Scientist: The target is a bacterial protein with a tRNA-binding domain. Its sequence is: MTTITYEEFERVNLRSGTIVKVEEFPRAKKPAFKVWADFGPEIGVLQTSAQVTVHYTPQFLIGRQIVGCVNLGEKNIAGFTSQFLLVGFADESGAICLITVDPKVPNGQKMH

The starting binder is an antibody Fv: VH: EVQLVESGGGLVQPGGSLRLSCAASEFTLSDYFMSWVRQAPGKGLEWVSVIMRDGDTEYADSVKGRFTISRDNSKNTLYLQMNSLRAEDTGVYYCARFQSRGLAYWGQGTLVTVSS VL: DIQMTQSPSSLSASVGDRVTITCQASQDIDDEFNWYQQKPGKAPKLLIFDASRLATGVPSRFSASGSGTDFTFTISSLQPEDIATYYCHQDYSTRDTFGQGTRLEIK

Co-folded model of the target and the binder:
Amino acid sequence: MTTITYEEFERVNLRSGTIVKVEEFPRAKKPAFKVWADFGPEIGVLQTSAQVTVHYTPQFLIGRQIVGCVNLGEKNIAGFTSQFLLVGFADESGAICLITVDPKVPNGQKMH
Amino acid sequence: EVQLVESGGGLVQPGGSLRLSCAASEFTLSDYFMSWVRQAPGKGLEWVSVIMRDGDTEYADSVKGRFTISRDNSKNTLYLQMNSLRAEDTGVYYCARFQSRGLAYWGQGTLVTVSS
Amino acid sequence: DIQMTQSPSSLSASVGDRVTITCQASQDIDDEFNWYQQKPGKAPKLLIFDASRLATGVPSRFSASGSGTDFTFTISSLQPEDIATYYCHQDYSTRDTFGQGTRLEIK
Repeated sequence: MTTITYEEFERVNLRSGTIVKVEEFPRAKKPAFKVWADFGPEIGVLQTSAQVTVHYTPQFLIGRQIVGCVNLGEKNIAGFTSQFLLVGFADESGAICLITVDPKVPNGQKMH
Repeated sequence: EVQLVESGGGLVQPGGSLRLSCAASEFTLSDYFMSWVRQAPGKGLEWVSVIMRDGDTEYADSVKGRFTISRDNSKNTLYLQMNSLRAEDTGVYYCARFQSRGLAYWGQGTLVTVSS
Repeated sequence: DIQMTQSPSSLSASVGDRVTITCQASQDIDDEFNWYQQKPGKAPKLLIFDASRLATGVPSRFSASGSGTDFTFTISSLQPEDIATYYCHQDYSTRDTFGQGTRLEIK
């Protein structure tokens, strides 16, 4: 198992955010939603394409606190620019289960 | 189990037309990207066309303007209308379903022969 | 369109040999890349998806790696039933492309 330094860990910019908008994304080849999350006043609202259609509906996602990686650069998916990675874990079927913060924290808090 | 069954292949003269069908069972076609992939005798796989969940379409340059992909959701059937056929269109035509994990489901294929 | 250059076009190997096939994409496609096996007279069968993940029921002697533009497929110990043509495939674009194929034979 390869080890990393604490400095290497800190370079991965993981932030708390709250989902503020969700749209269907039928042009995505892999089933996905368009997701906008508020990462607080320093970072602002960012958008992404997220493959979270198995366990979640737009109604369930809006208002949910999540974790996003905000420093991977931008990626275009079917003409939609992704600005962060909405992080989670795959269950036994491969469907994504999201990470949340409990109790809630301010948006934009860095994971440490 | 998921099944895809192609039909409608046959012998046709250059300039002629054929319509291929792909009957789907155990899933709803409009929930997935559905594709046609063809293979000339002794040759590799060539993507032909896709219909997306919202009904939008894409075509390989070699068939654009001559072929039309469509679906009938009430019959859960995918179609490929092939017009102005050429000898180079000869091959086995497969329908295939995209999902998050590549083209996991394929039909058995239907042979199209374009010959004088 | 994204071009997939597959190498070699044909390969002969003995039972028990390690077999390696490579594929290069004409642009960065992340891990949106798959490998298929096709036996004569049969439809292609998905072996590897997302560049490195084995499809259900695929023996562990099959493996794959890569991301970006350079992808590798390996059979660790060739078996007689592995005689087939192997294809790489990108699903990054809505306009899919396949490599030209690698025909694998037993010596």

Where does it sit?

Colleague: Mainly on a positively charged loop, Phe25 to Pro31, and a stretch from Glu74 to Ala78. Binder residues are marked HC (heavy chain) or LC (light chain), and the others are the target's. Numbering is sequential along each chain. All structures and outcomes here are computed, not measured.

Scientist: Is HC Phe33Trp, in CDR-H1, likely to hurt the interaction?

Colleague: Yes, it is predicted to. The phenylalanine lies against Arg27, Ala28 and Lys29. The larger tryptophan cannot be placed reliably, so the cause is unclear.

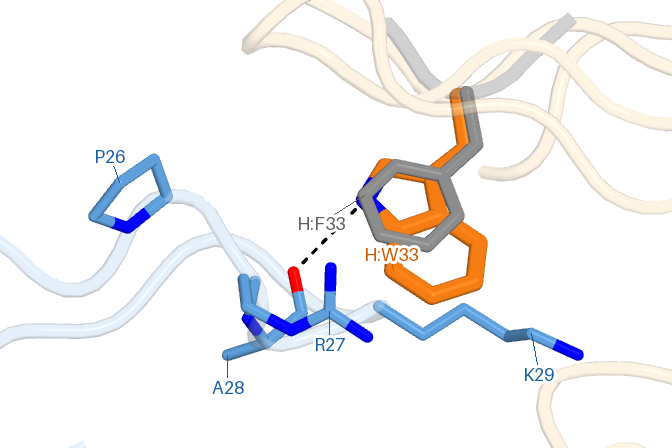
HC Phe33Trp beside target Pro26 to Lys29, with the old side chain gray, the new one orange and target residues blue. Only one of the repeated predictions is pictured each time, with dashes for its possible hydrogen bonds; the description keeps to bonds found in a majority of the models.

Scientist: Would a mutant with HC Phe33Ser and, in CDR-H2, HC Arg53His lose grip?

Colleague: Yes, its predicted grip loosens. The ring's packing is at stake, along with the arginine's contact with Pro31 and hydrogen bonds to the Ala28 and Lys29 backbone. Neither replacement has a dependable position, and the blame cannot be divided.

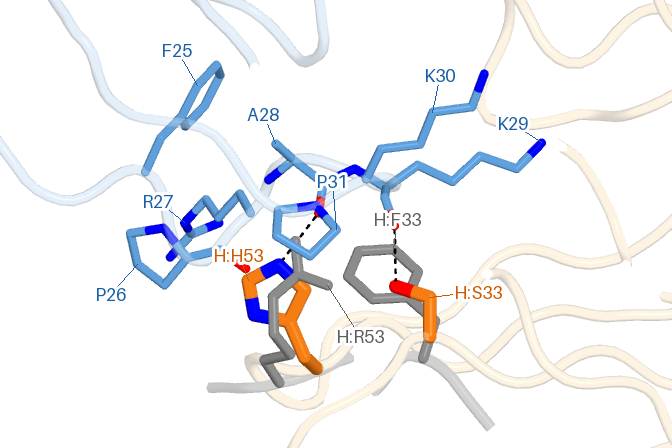
HC Phe33Ser and HC Arg53His beside target Phe25 to Pro31.

Scientist: Up, down or flat: binding after HC Arg101Val, in CDR-H3?

Colleague: Predicted flat. The arginine only grazes Ser93 and Gly94, and valine makes no lasting contact, so there seems little to lose.

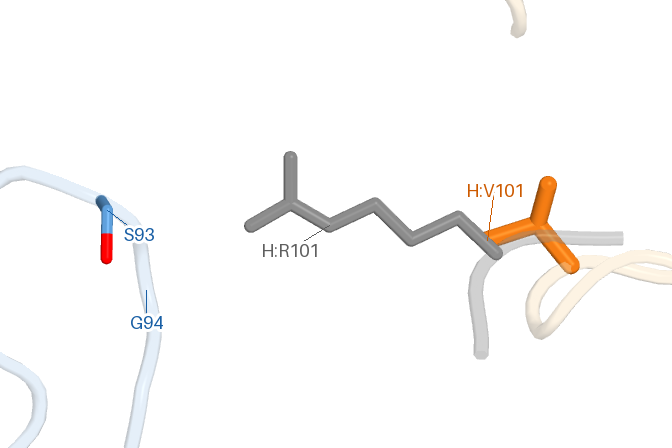
HC Arg101Val near target Ser93 and Gly94.

Scientist: Would you expect LC Asp30Tyr, in CDR-L1, to destabilise the complex?

Colleague: No, it is predicted to stabilise it, and becomes the running best. The aspartate's salt bridge to Lys75 gives way to a ring packed against that lysine, while LC Glu32 gains a salt bridge to it. Lys75 thus gets both cover and a charge partner, which may outweigh small packing losses in the heavy chain.

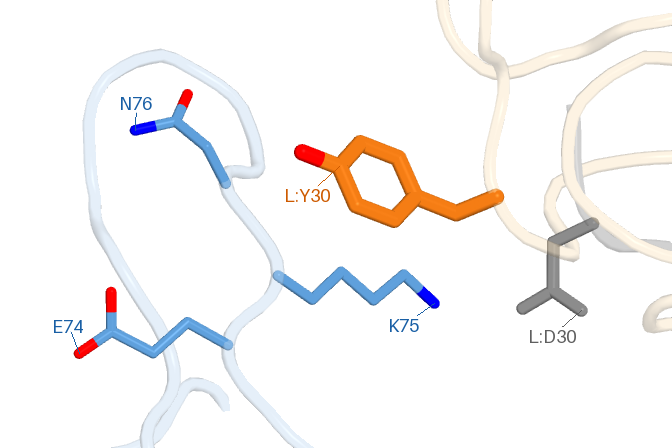
LC Asp30Tyr beside target Glu74, Lys75 and Asn76.

Scientist: Is HC Arg53Gly likely to hurt?

Colleague: Yes, the predicted loss is large. In the running best, this arginine hydrogen-bonds to the backbone of Pro26 and Ala28. Glycine has no side chain to do that, which probably matters, though its placement is uncertain.

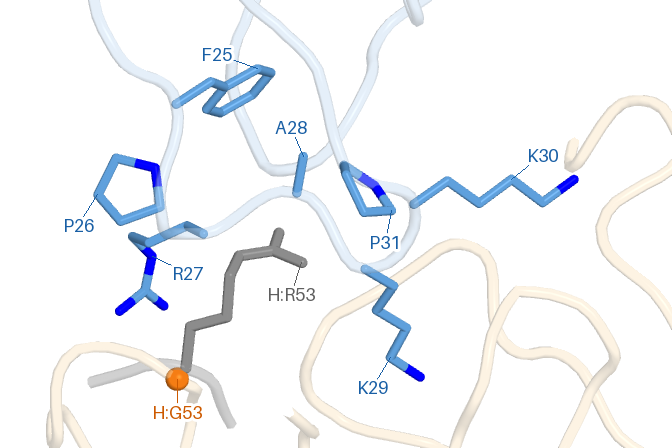
HC Arg53Gly beside target Phe25 to Pro31.

Scientist: Would LC Thr94Tyr, in CDR-L3, loosen the grip?

Colleague: No, the predicted grip tightens, and this mutant is the new running best. Threonine just brushes Lys29. Tyrosine reaches further, packing against Arg27 and Lys29 and hydrogen-bonding to the Arg27 backbone. A ring with a polar tip seems suited to these long side chains.

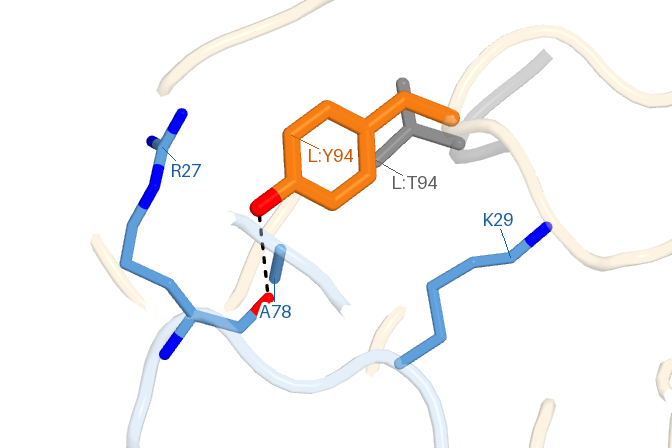
LC Thr94Tyr near target Arg27, Lys29 and Ala78.

Scientist: Up, down or flat for HC Phe33Trp on this background?

Colleague: Down, in the prediction. Tryptophan keeps the packing on Arg27, Ala28 and Lys29 and adds hydrogen bonds to the Pro26 and Ala28 backbone. But LC Tyr94 loses its Lys29 packing, and its bond moves from Arg27's backbone to the side chain. The extra bulk may disturb neighbouring contacts.

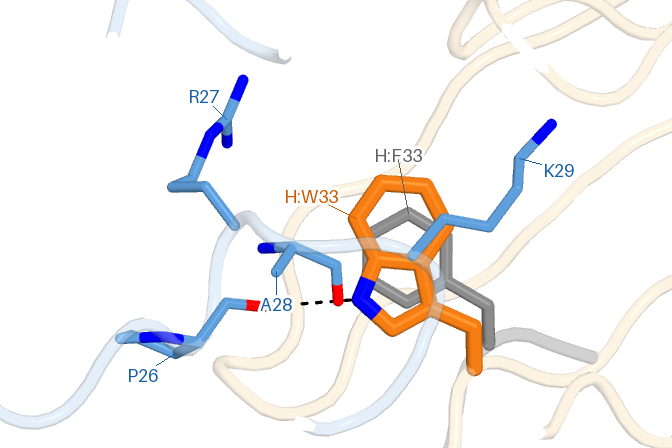
HC Phe33Trp beside target Pro26 to Lys29.

Scientist: Would HC Phe98Ser, in CDR-H3, destabilise the complex?

Colleague: Yes, severely, the prediction says. Phenylalanine rests against Lys29, and the model cannot settle where serine sits. Presumably a small polar group cannot replace a ring covering the lysine's hydrocarbon stem.

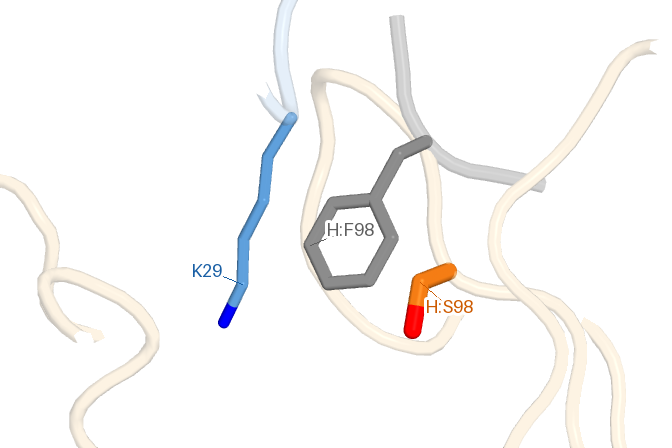
HC Phe98Ser beside target Lys29.

Scientist: Are HC Gln99Gly and HC Ser100His together, in the same loop, likely to hurt?

Colleague: No, they are predicted to help, and both join the running best. HC position 99 only skims Lys30 and Pro31, before and after. The serine is similarly marginal, whereas histidine packs against Gln51 and Gly94 and hydrogen-bonds to the Gly94 backbone. That foothold is a plausible cause, but glycine could also help the loop bend, and no mutant separates the two.

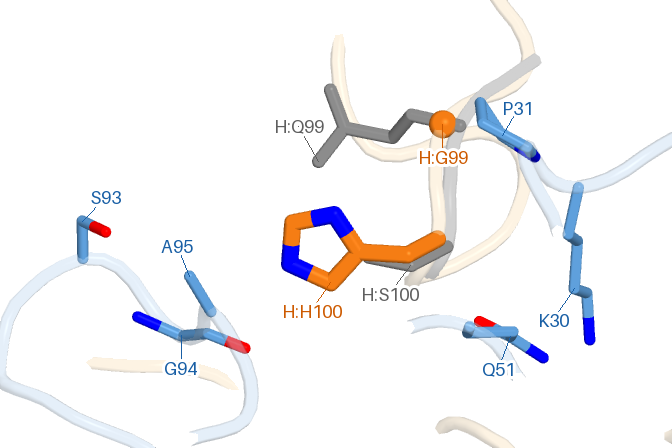
HC Gln99Gly and HC Ser100His near target Lys30, Pro31, Gln51 and Ser93 to Ala95.

Scientist: With that pair in place, would HC Phe33Trp lose grip?

Colleague: Yes, the modelled grip loosens. Tryptophan again keeps the packing and adds its backbone bonds. Yet HC Arg53 lets go of Lys29 and Pro31, and LC Tyr94 loses its bond to the Arg27 backbone. New hydrogen bonds apparently fail to repay the disruption nearby.

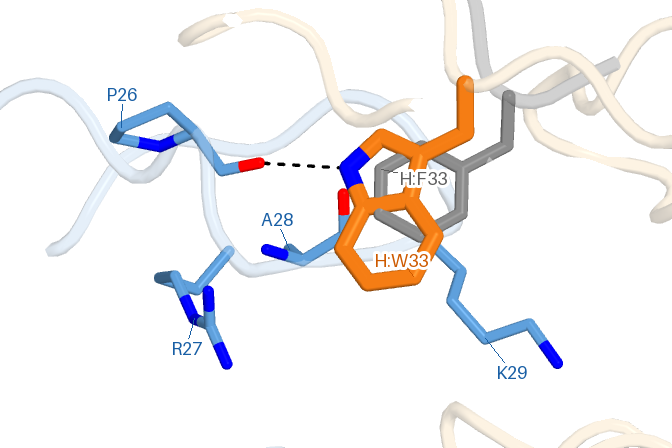
HC Phe33Trp beside target Pro26 to Lys29.

Scientist: And HC Arg101Val now: up, down or flat?

Colleague: Flat, as computed. Arginine hardly reaches Gly94, and valine has no stable partner. LC Tyr94 picks up packing on Arg27, to no clear benefit.

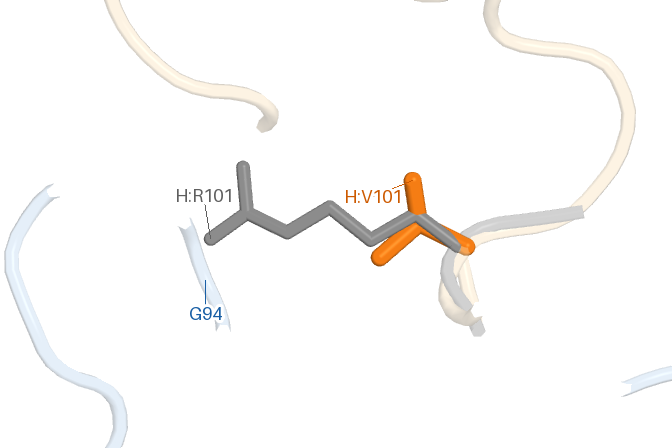
HC Arg101Val near target Gly94.

Scientist: Would LC Tyr92Ser, in CDR-L3, destabilise the complex?

Colleague: Yes, a large drop in stability is predicted. Tyrosine packs against Ile77 and hydrogen-bonds to the Asn76 backbone. Serine does neither, probably because it is too short. LC Glu32 also leaves Ile77, and LC Asp91 loses its salt bridge to Lys30.

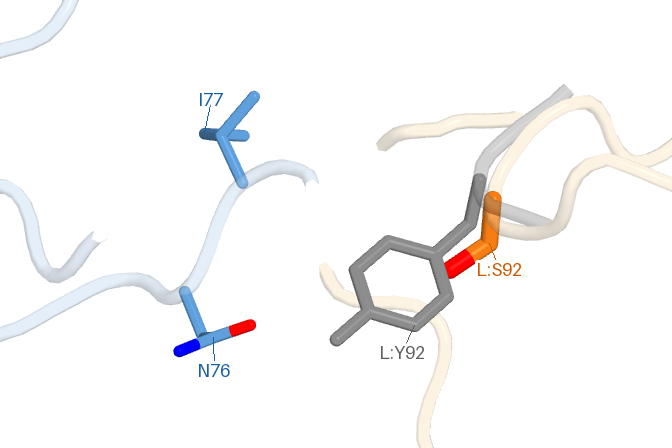
LC Tyr92Ser beside target Asn76 and Ile77.

Scientist: Is LC Asp31Ile, in CDR-L1, likely to hurt?

Colleague: Yes, predicted binding weakens. Aspartate forms a salt bridge with Lys75, while isoleucine finds no steady contact, and LC Glu32 stops packing against that lysine. The charge seems to be lost with nothing to replace it.

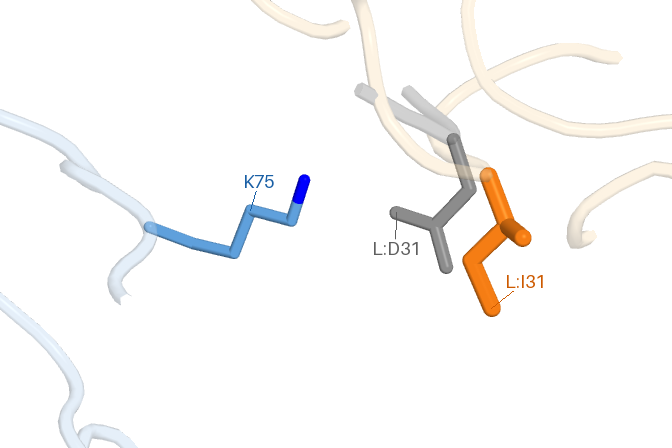
LC Asp31Ile beside target Lys75.

Scientist: Would LC Tyr92Phe lose grip?

Colleague: No, the predicted grip is about the same. The ring still lies against Ile77. The hydroxyl's bond to the Asn76 backbone goes, but LC Tyr30 makes one instead, so this hydroxyl looks dispensable.

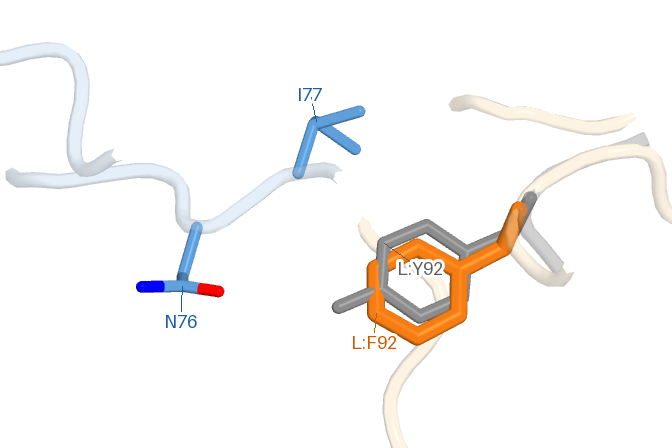
LC Tyr92Phe beside target Asn76 and Ile77.

Scientist: Up, down or flat after LC Asp50Leu, in CDR-L2?

Colleague: Roughly flat, by the prediction. A salt bridge to Lys30 disappears, and leucine only brushes Lys30 and Lys75. LC Glu32 and LC Asp91 also pair with Lys30, which may make this acid redundant.

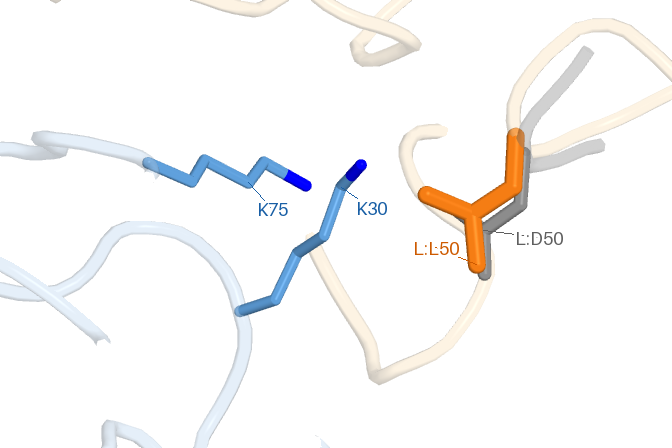
LC Asp50Leu near target Lys30 and Lys75.

Scientist: Would you expect HC Asp56Gln, in CDR-H2, to destabilise the complex?

Colleague: No, computed stability hardly changes. The salt bridge to Arg27 becomes a hydrogen bond. LC Tyr94 gains contacts with Arg27, while HC Arg53 loses those with Lys29 and Pro31. A neutral polar partner seems enough here.

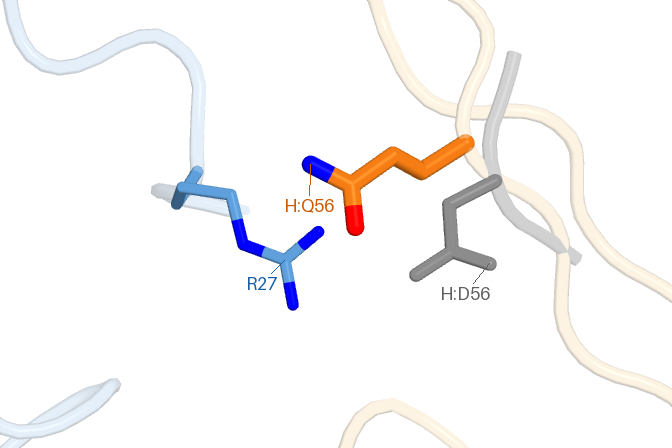
HC Asp56Gln beside target Arg27.

Scientist: Is LC Tyr92Lys likely to hurt?

Colleague: No, predicted binding stays about level. Lysine still packs against Ile77, presumably through its long stem, and LC Tyr30 takes over the Asn76 backbone bond and also meets Ile77. Set beside serine and phenylalanine, this suggests reach matters more than a ring.

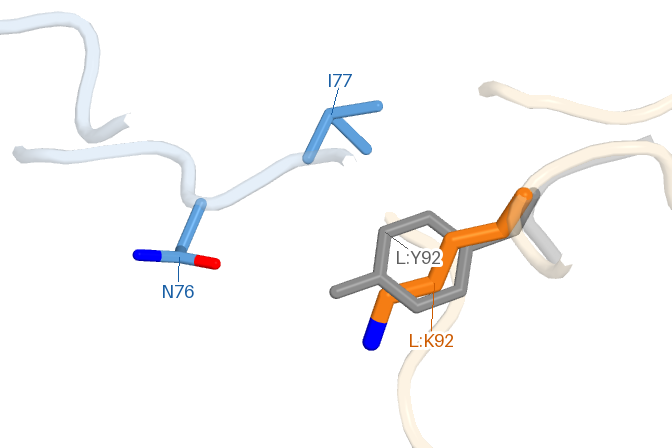
LC Tyr92Lys beside target Asn76 and Ile77.

Scientist: Which design is best overall?

Colleague: The one carrying LC Asp30Tyr, LC Thr94Tyr, HC Gln99Gly and HC Ser100His. It is predicted to bind far better than the start, with moderate confidence in the modelled interface. Its sequence is: VH: EVQLVESGGGLVQPGGSLRLSCAASEFTLSDYFMSWVRQAPGKGLEWVSVIMRDGDTEYADSVKGRFTISRDNSKNTLYLQMNSLRAEDTGVYYCARFGHRGLAYWGQGTLVTVSS VL: DIQMTQSPSSLSASVGDRVTITCQASQDIYDEFNWYQQKPGKAPKLLIFDASRLATGVPSRFSASGSGTDFTFTISSLQPEDIATYYCHQDYSYRDTFGQGTRLEIK

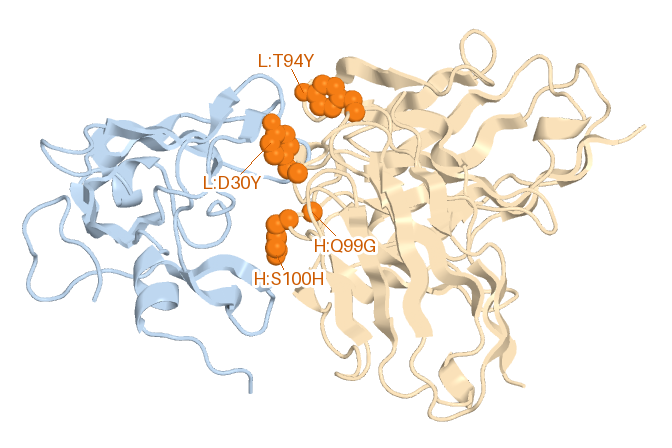
The final complex, with the target pale blue, the binder pale orange and side chains that differ from the start as orange spheres.

Scientist: So what does this target want from a binder?

Colleague: The predictions favor rings against its long basic side chains, with acids alongside. Around Arg27 and Lys29, that means HC Phe33, HC Phe98 and LC Tyr94, with HC Arg53 bonding to the loop's backbone. At Lys75, it means LC Tyr30 supported by LC Asp31 and LC Glu32. They also favor a side chain at LC position 92 long enough to reach Ile77, and the HC Gly99 and HC His100 pair, with the histidine against Gln51 and Gly94.

HC Arg101, LC Asp50 and HC Asp56 each tolerate the replacement tried, so salt bridges differ in value. The predictions argue against enlarging HC Phe33 to tryptophan, swapping LC Asp31 for a hydrophobic residue and, above all, shrinking HC Arg53, HC Phe98 or LC Tyr92.